The target was the S1 motif domain of polyribonucleotide nucleotidyltransferase from Mycolicibacterium smegmatis.

Target sequence: GERFLGTVVKTTDFGAFVSLLPGRDGLVHISKLGKGKRIAKVEDVVKVGDKLRVEIADIDNRGKISLVLV

Starting antibody Fv, numbered sequentially along each chain: VH: EVQLVQSGAEVKKPGASVKVSCKASGYTFIDASIHWVRQAPGQGLEWIGGIVLFIGKTVYRRKFQGRVTMTADTSTSTVYMELSSLRSEDTAVYYCARATTDYPFDVWGQGTLVTVSS VL: DVQVTQSPSSLSASVGDRVTITCRSSQSLLDLFGENELSWYLHKPGKAPQLLIYEASKRFSGVPDRFSGSGSGTDFTLTISSLQPEDFATYYCMQNLGSPATFGQGTKVEIK

This is the structural model for those sequences.
Amino acid sequence: GERFLGTVVKTTDFGAFVSLLPGRDGLVHISKLGKGKRIAKVEDVVKVGDKLRVEIADIDNRGKISLVLV
Amino acid sequence: EVQLVQSGAEVKKPGASVKVSCKASGYTFIDASIHWVRQAPGQGLEWIGGIVLFIGKTVYRRKFQGRVTMTADTSTSTVYMELSSLRSEDTAVYYCARATTDYPFDVWGQGTLVTVSS
Amino acid sequence: DVQVTQSPSSLSASVGDRVTITCRSSQSLLDLFGENELSWYLHKPGKAPQLLIYEASKRFSGVPDRFSGSGSGTDFTLTISSLQPEDFATYYCMQNLGSPATFGQGTKVEIK
Repeated sequence: GERFLGTVVKTTDFGAFVSLLPGRDGLVHISKLGKGKRIAKVEDVVKVGDKLRVEIADIDNRGKISLVLV
Repeated sequence: EVQLVQSGAEVKKPGASVKVSCKASGYTFIDASIHWVRQAPGQGLEWIGGIVLFIGKTVYRRKFQGRVTMTADTSTSTVYMELSSLRSEDTAVYYCARATTDYPFDVWGQGTLVTVSS
Repeated sequence: DVQVTQSPSSLSASVGDRVTITCRSSQSLLDLFGENELSWYLHKPGKAPQLLIYEASKRFSGVPDRFSGSGSGTDFTLTISSLQPEDFATYYCMQNLGSPATFGQGTKVEIK
């Protein structure tokens, strides 16, 4: 549940990777980028370099971090 | 060079506990997770559980829940697995393995033989 | 829990043979990050397992080109295009979509 000001480092068809700390990125899934609205492309909402306020929603067995916008 | 070095072989009686160590070197300890996998004689590989060091979260396979505890000492870059209430079925080679966000189980320890016999 | 089942359990082959091992999952292994959480390991007696393939088809660093992985969803294949003497071992697939991670039962590749 911690909150971060992260930087978008990569966009893909399924979401945006956001750097939280050096070497620690998380994913904001496309379903979480539209605030309830369907999004056709991740790039329509965010660009590499954008700053986003995010919260950790889940961390899997490998330490892969799922993020939500806050 | 990334390495995981495990403690030595153990011989235990049924009902006892065993604590196996796994010392990590060659990378930033908290950046990865450490998992434990065992292989009983004549059997395949079985995941026991893991610890995600960044947040200190442990996850255990249900059959081991209540008998296994995984801990870490960041000052020595060492993870421990303790398995209690040992049975003969727990005789196995126990491995620790590193996982990162990029790679599952990319570096493994050399294995620790635990023998449980009456 | 997600189960993975390998086929065959064992096989005999000669140096130079093409070897194919399959792994079937009880449910799709495609994660929210767009990757299939299926990996392949090589295990020799007295040695630690070694990662060969991760995310179904990506070859780990230092793994020879003769090893390749394919598949998506529930059906996955490890192929050794030309078996070498050092490739006689037991091979395991593993899913890590979620807890618990599970391994296939293994495929022992023996010299004919």

All structures, and all gains or losses in binding, were computed rather than measured.

## Candidate 1

Three mutations came together: heavy-chain isoleucine 55 to valine, heavy-chain tyrosine 103 to histidine and light-chain serine 99 to proline. Ile55 rested against target Ile59, while Tyr103 and Ser99 grazed target Arg62 and Asn61, respectively. The predicted complex was about as tight as before, so the starting antibody remained the working design. All three contacts persisted, suggesting tolerant positions, and heavy-chain Ile30 gained a backbone hydrogen bond to target Arg24.

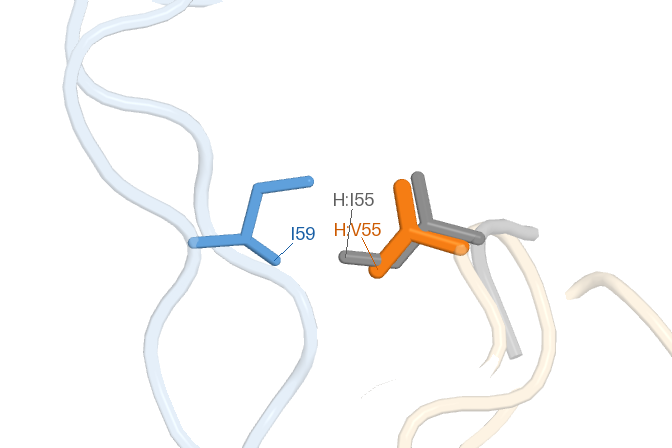
Heavy-chain isoleucine 55 to valine beside target Ile59, with the old side chain gray, the new one orange and the target blue. Only one of the repeated predictions is pictured each time, with dashes for its possible hydrogen bonds; the text goes by what most predictions agree on, which may be fewer bonds.

## Candidate 2

The heavy-chain mutations were isoleucine 30 to glutamate, phenylalanine 54 to threonine and proline 104 to phenylalanine. Ile30 brushed target Arg24, Phe54 packed against it, and Pro104 lay against target Arg62. This variant's predicted hold was weaker. No reliable arrangement emerged, though losing the aromatic face or crowding Arg62 could have contributed.

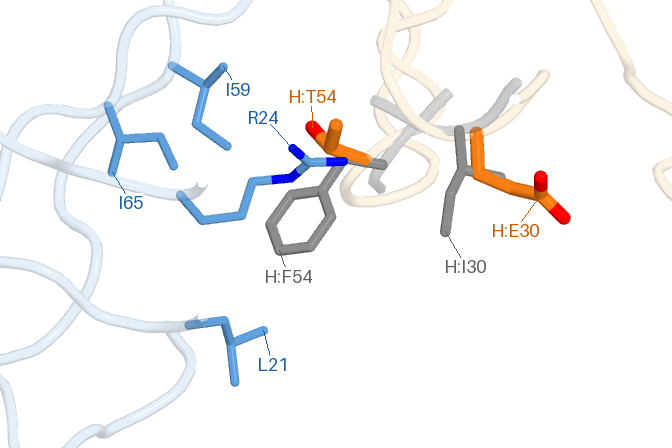
Heavy-chain phenylalanine 54 to threonine and isoleucine 30 to glutamate, with target Arg24, Ile59 and Ile65.

## Candidate 3

This candidate changed heavy-chain serine 33 to alanine, heavy-chain tyrosine 103 to histidine and light-chain asparagine 96 to aspartate. Ser33 and Asn96 hydrogen-bonded to target Asn61, and Tyr103 skimmed target Arg62. The mutations slightly strengthened predicted binding and entered the working design. Both hydrogen bonds disappeared, leaving Ala33 grazing Asn61 and the other two grazing Arg62. The contacts did not explain the gain, although Asp96 may have attracted the arginine.

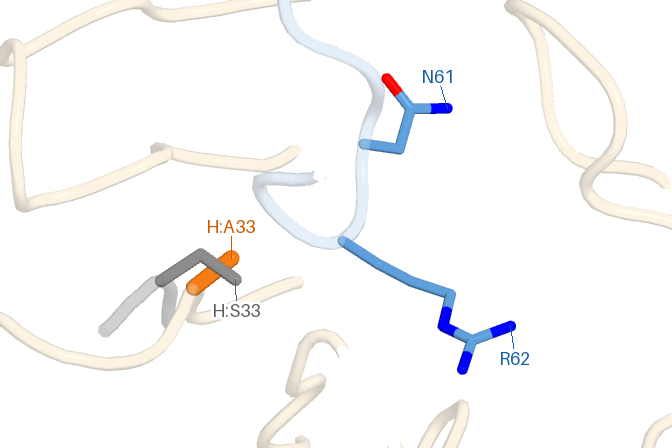
Heavy-chain serine 33 to alanine, with target Asn61 and Arg62.

## Candidate 4

Heavy-chain isoleucine 55 to threonine and proline 104 to lysine replaced residues resting on target Ile59 and Arg62, respectively. Predicted binding fell far below that of the working design. The complex could not be modelled confidently, but lysine plausibly repelled the arginine, and threonine offered less hydrophobic surface.

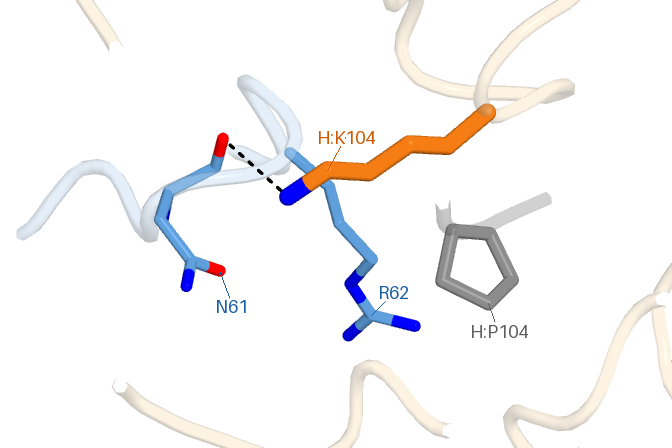
Heavy-chain proline 104 to lysine, with target Asn61 and Arg62.

## Candidate 5

Heavy-chain lysine 57 to histidine and valine 59 to isoleucine altered CDR-H2. Lys57 hydrogen-bonded to the backbone of target Ile59, and Val59 brushed target Asn61. With both mutations present, the hold was expected to loosen. The new contacts were uncertain; histidine may have lacked lysine's reach and charge.

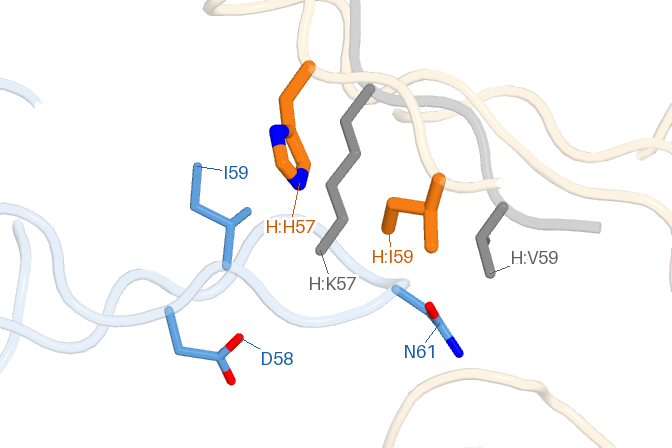
Heavy-chain lysine 57 to histidine and valine 59 to isoleucine, with target Asp58, Ile59 and Asn61.

## Candidate 6

Heavy-chain aspartate 102 to glutamate lengthened a CDR-H3 residue whose backbone hydrogen-bonded to target Arg62. The modelled complex was about as tight as with the working design, which was retained. The bond survived, presumably because it needed no particular side chain. Gains elsewhere, including heavy-chain Phe54 against target Gly63, accompanied losses, including light-chain Phe33 against target Phe17.

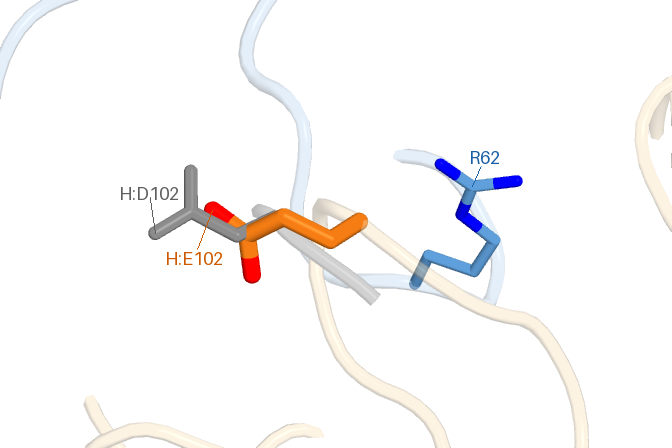
Heavy-chain aspartate 102 to glutamate, with target Arg62.

## Candidate 7

Heavy-chain histidine 35 to asparagine accompanied light-chain phenylalanine 33 to histidine and glutamate 37 to aspartate. His35 hydrogen-bonded to the backbone of target Asn61. In CDR-L1, Phe33 covered target Phe14, Phe17, Leu27 and Lys64, while Glu37 formed salt bridges with target Arg62 and Lys64. The variant's computed hold was far weaker. No dependable structure resulted. Histidine probably suited the hydrophobic patch poorly, and the two shortened side chains may have missed their partners.

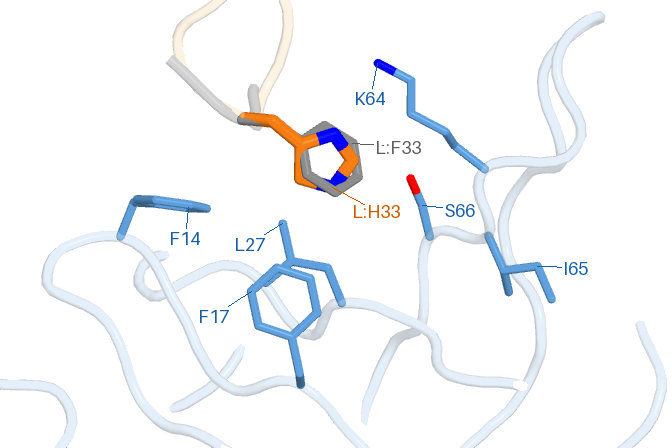
Light-chain phenylalanine 33 to histidine, with target Phe14, Phe17, Leu27 and Lys64.

## Candidate 8

Heavy-chain threonine 101 to tyrosine enlarged a CDR-H3 residue that bound target Arg62 through its backbone and leaned on target Lys64. The mutation weakened predicted binding. The antibody's placement became uncertain, perhaps because the ring could not fit where the loop approached the target so closely.

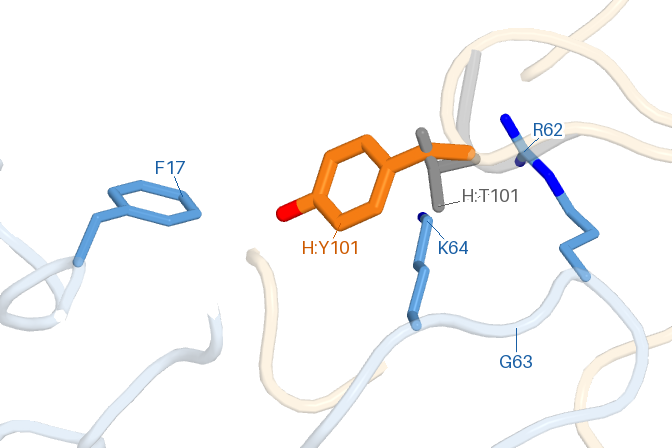
Heavy-chain threonine 101 to tyrosine, with target Phe17, Arg62, Gly63 and Lys64.

## Candidate 9

The heavy-chain mutations were valine 52 to phenylalanine and alanine 99 to threonine. Val52 lightly touched target Ile59, Asp60, Asn61 and Gly63, and Ala99 sat against target Arg62. Computed binding went down. No trustworthy geometry emerged, but either larger side chain could have crowded this target loop.

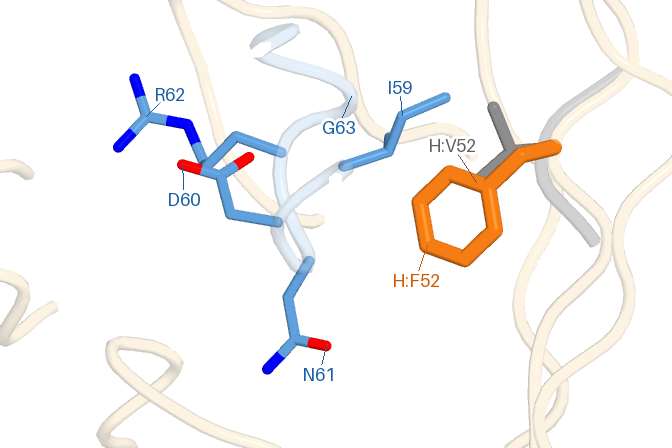
Heavy-chain valine 52 to phenylalanine, with target Ile59 through Gly63.

## Candidate 10

Heavy-chain aspartate 102 to arginine reversed the charge of a residue whose backbone bonded to target Arg62. With arginine present, the hold was predicted to stay about level, and the working design stood. Arg102 only grazed Arg62, and several contacts elsewhere lapsed, while light-chain Ser99 gained a hydrogen bond to target Asn61. Charge here apparently mattered little.

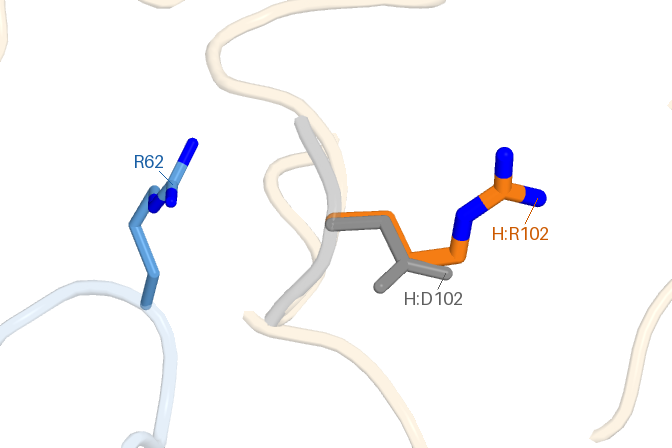
Heavy-chain aspartate 102 to arginine, with target Arg62.

## Candidate 11

Heavy-chain threonine 100 to glycine and histidine 103 to aspartate altered CDR-H3. The Thr100 backbone hydrogen-bonded to target Arg62, which His103 brushed. The predicted complex was looser than with the working design. Its contacts could not be assigned reliably; glycine may have made the loop too flexible.

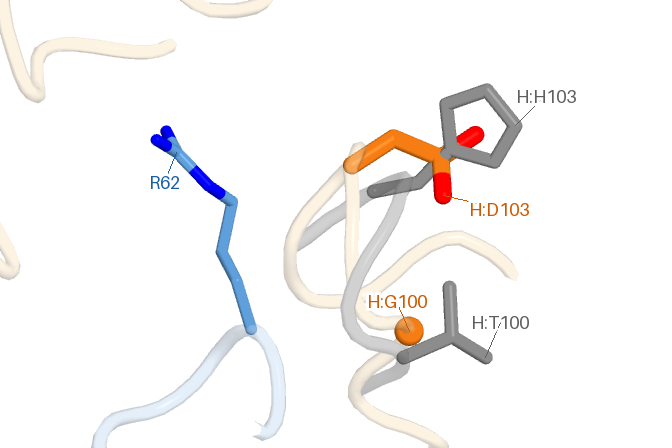
Heavy-chain threonine 100 to glycine and histidine 103 to aspartate, with target Arg62 and the old binder overlaid on the new pose.

## Candidate 12

Heavy-chain threonine 101 to aspartate was paired with light-chain leucine 32 to proline. Thr101 engaged target Arg62 and Lys64, and Leu32 lay against target His29. This variant's modelled hold was far weaker. No convincing arrangement was found. Burying a carboxylate may have been costly, or proline may have distorted CDR-L1.

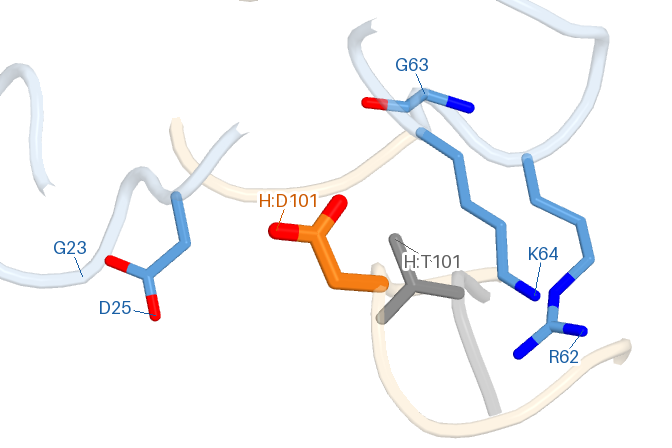
Heavy-chain threonine 101 to aspartate, with target Asp25, Arg62, Gly63 and Lys64.

## Candidate 13

Light-chain leucine 32 to aspartate replaced the hydrophobic CDR-L1 neighbour of target His29. The mutation strengthened predicted binding and joined the working design. Asp32 still rested against His29. No new bond accounted for the gain, but a carboxylate may have better suited the polar imidazole ring.

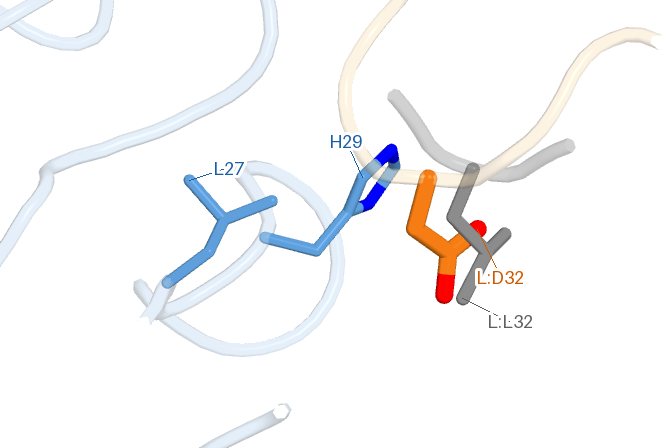
Light-chain leucine 32 to aspartate, with target Leu27 and His29.

## Candidate 14

Heavy-chain phenylalanine 54 to methionine came with light-chain glycine 34 to methionine and glycine 98 to histidine. Phe54 spanned target Arg24, Ile59 and Ile65, while the glycines skimmed target Phe14 and Asn61, respectively. Predicted binding dropped. Met34 packed against Phe14, but His98 found no steady partner and Met54 kept only Arg24. Salt bridges from heavy-chain Asp31 and Lys57 to target Arg24 and Asp58 also vanished. These losses probably outweighed the added packing.

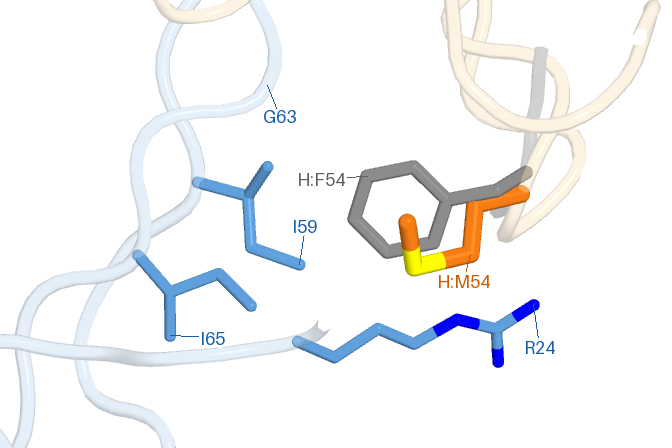
Heavy-chain phenylalanine 54 to methionine, with target Arg24, Ile59 and Ile65.

## Candidate 15

Heavy-chain valine 52 to isoleucine was combined with light-chain glycine 34 to asparagine. Val52, in CDR-H2, now rested on target Asn61, and Gly34, in CDR-L1, grazed target Phe14. With both present, the hold was predicted to tighten greatly, and both entered the working design. Asn34 packed against Phe14, while Ile52 lightly touched target Ile59, Asp60, Asn61 and Gly63. Modest added bulk may have improved the fit at either site, even though light-chain Asp31 and Glu37 now lay near the like-charged Asp60.

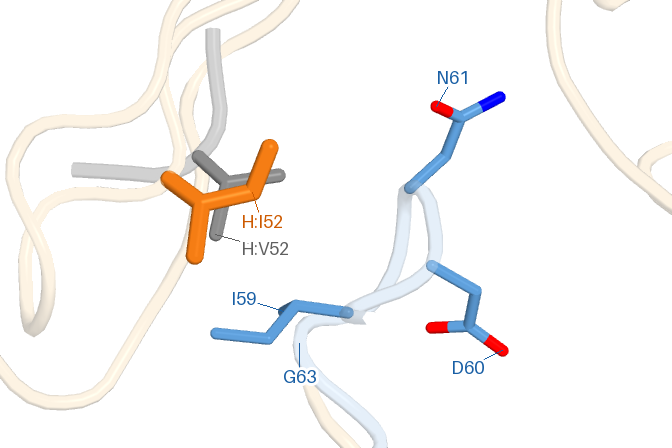
Heavy-chain valine 52 to isoleucine, with target Ile59, Asp60, Asn61 and Gly63.

## Candidate 16

Heavy-chain threonine 101 to valine and aspartate 102 to glutamate accompanied light-chain aspartate 32 to leucine. Both heavy-chain backbones bonded to target Arg62, Thr101 also met target Gly63 and Lys64, and Asp32 touched target His29. The computed complex was looser than with the working design. These contacts all persisted and others appeared, leaving the decline unexplained. Losing Asp32 was a plausible cause, given candidate 13, although valine could have contributed.

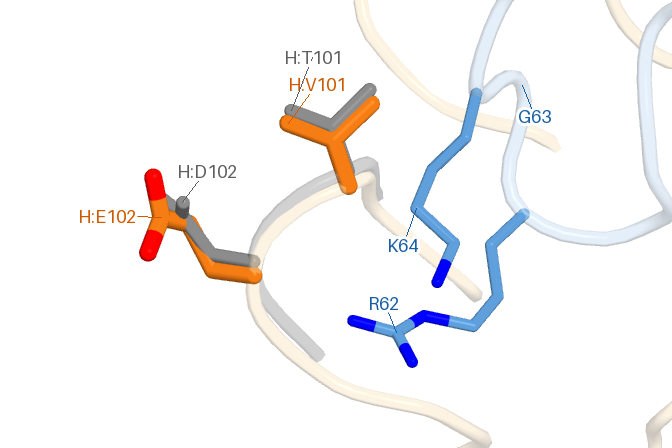
Heavy-chain threonine 101 to valine and aspartate 102 to glutamate, with target Arg62, Gly63 and Lys64.

## Candidate 17

Heavy-chain isoleucine 52 to valine and phenylalanine 105 to methionine came with light-chain aspartate 96 to asparagine. Ile52 skirted the loop around target Asn61, Asp96 now hydrogen-bonded to that residue, and Phe105 had no steady target contact. The variant's predicted hold was weaker. Val52 packed against Asn61, Asn96 kept the hydrogen bond and Met105 remained unengaged, so the contacts offered no clear reason.

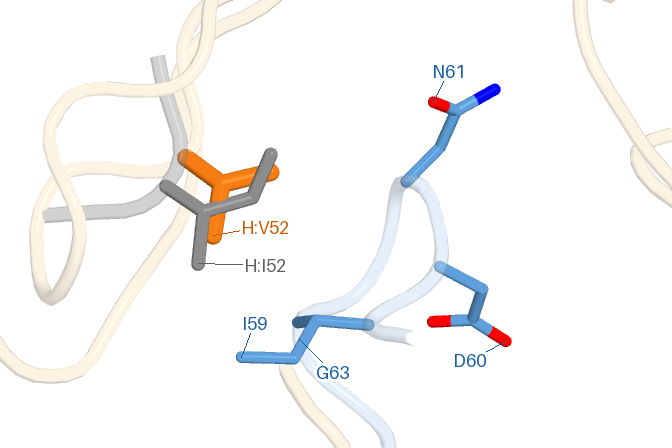
Heavy-chain isoleucine 52 to valine, with target Ile59, Asp60, Asn61 and Gly63.

## Candidate 18

Heavy-chain isoleucine 52 to valine and light-chain aspartate 96 to asparagine changed only those two neighbours of target Asn61. The pair weakened computed binding. Both still contacted Asn61. Light-chain Glu35 gained salt bridges with target Arg62 and Lys64, while heavy-chain Lys57 lost its bridge to target Asp58. Isoleucine's bulk, aspartate's charge or both probably mattered.

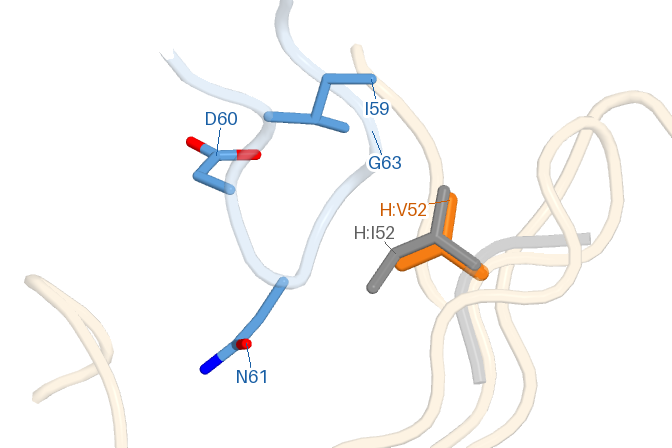
Heavy-chain isoleucine 52 to valine beside target Ile59, Asp60, Asn61 and Gly63.

## Candidate 19

Heavy-chain isoleucine 30 to tyrosine and alanine 99 to tryptophan accompanied light-chain phenylalanine 33 to methionine. Ile30 brushed target Arg24, Ala99 abutted target Arg62, and Phe33 covered target Phe17, Leu27 and Lys64. Predicted binding fell steeply. The resulting geometry was unreliable, but tryptophan may have displaced Arg62, and methionine may have matched the hydrophobic patch less well.

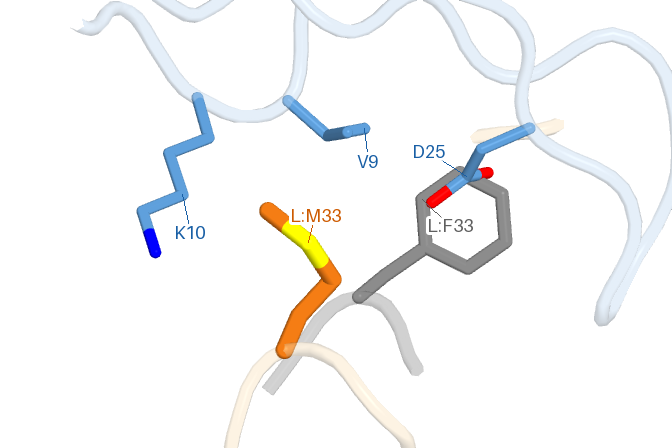
Light-chain phenylalanine 33 to methionine, with target Val9, Lys10 and Asp25 and the old binder overlaid on the new pose.

## What the predictions favored

Candidate 15 was the best design, with far stronger predicted binding than the start. It carried heavy-chain Ala33, Ile52 and His103 and light-chain Asp32, Asn34 and Asp96.

Final sequence: VH: EVQLVQSGAEVKKPGASVKVSCKASGYTFIDAAIHWVRQAPGQGLEWIGGIILFIGKTVYRRKFQGRVTMTADTSTSTVYMELSSLRSEDTAVYYCARATTDHPFDVWGQGTLVTVSS VL: DVQVTQSPSSLSASVGDRVTITCRSSQSLLDDFNENELSWYLHKPGKAPQLLIYEASKRFSGVPDRFSGSGSGTDFTLTISSLQPEDFATYYCMQDLGSPATFGQGTKVEIK

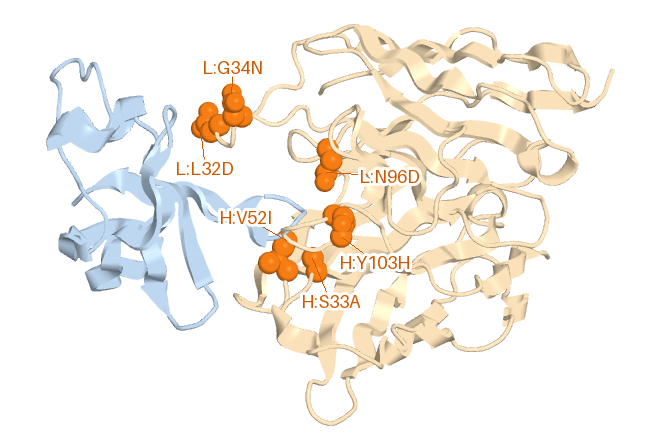
The final complex, with the target pale blue, the binder pale orange and side chains that differ from the start as orange spheres.

The predictions favored a close, acidic surround for target Arg62 and Lys64. Light-chain Asp31, Glu37 and Glu55 supplied salt bridges, while the backbone of heavy-chain residues 100 to 102 held Arg62, flanked by compact Ala99 and Pro104. Threonine was the preferred residue tried at heavy-chain 101, whereas 102 accepted either charge. Heavy-chain His35 and light-chain Asp96 provided hydrogen bonds to target Asn61.

Around this centre, the models favored aromatic rings: light-chain Phe33 on target Phe17 and Leu27, and heavy-chain Phe54 on target Arg24 and Ile65. Heavy-chain Asp31 and Lys57 complemented the charges of target Arg24 and Asp58, and an aliphatic residue at heavy-chain 55 covered target Ile59. Light-chain Asp32 beside target His29 was the only gain isolated by a single mutation; heavy-chain Ile52 and light-chain Asn34 gave the largest as a pair.

The predictions disfavored large side chains at heavy-chain 99, 101 and 104, loss of either interface phenylalanine, and shortening of the polar side chains that reached target Asn61, Arg62 and Lys64. Apart from tyrosine at 101, these cautions rested on combined mutations.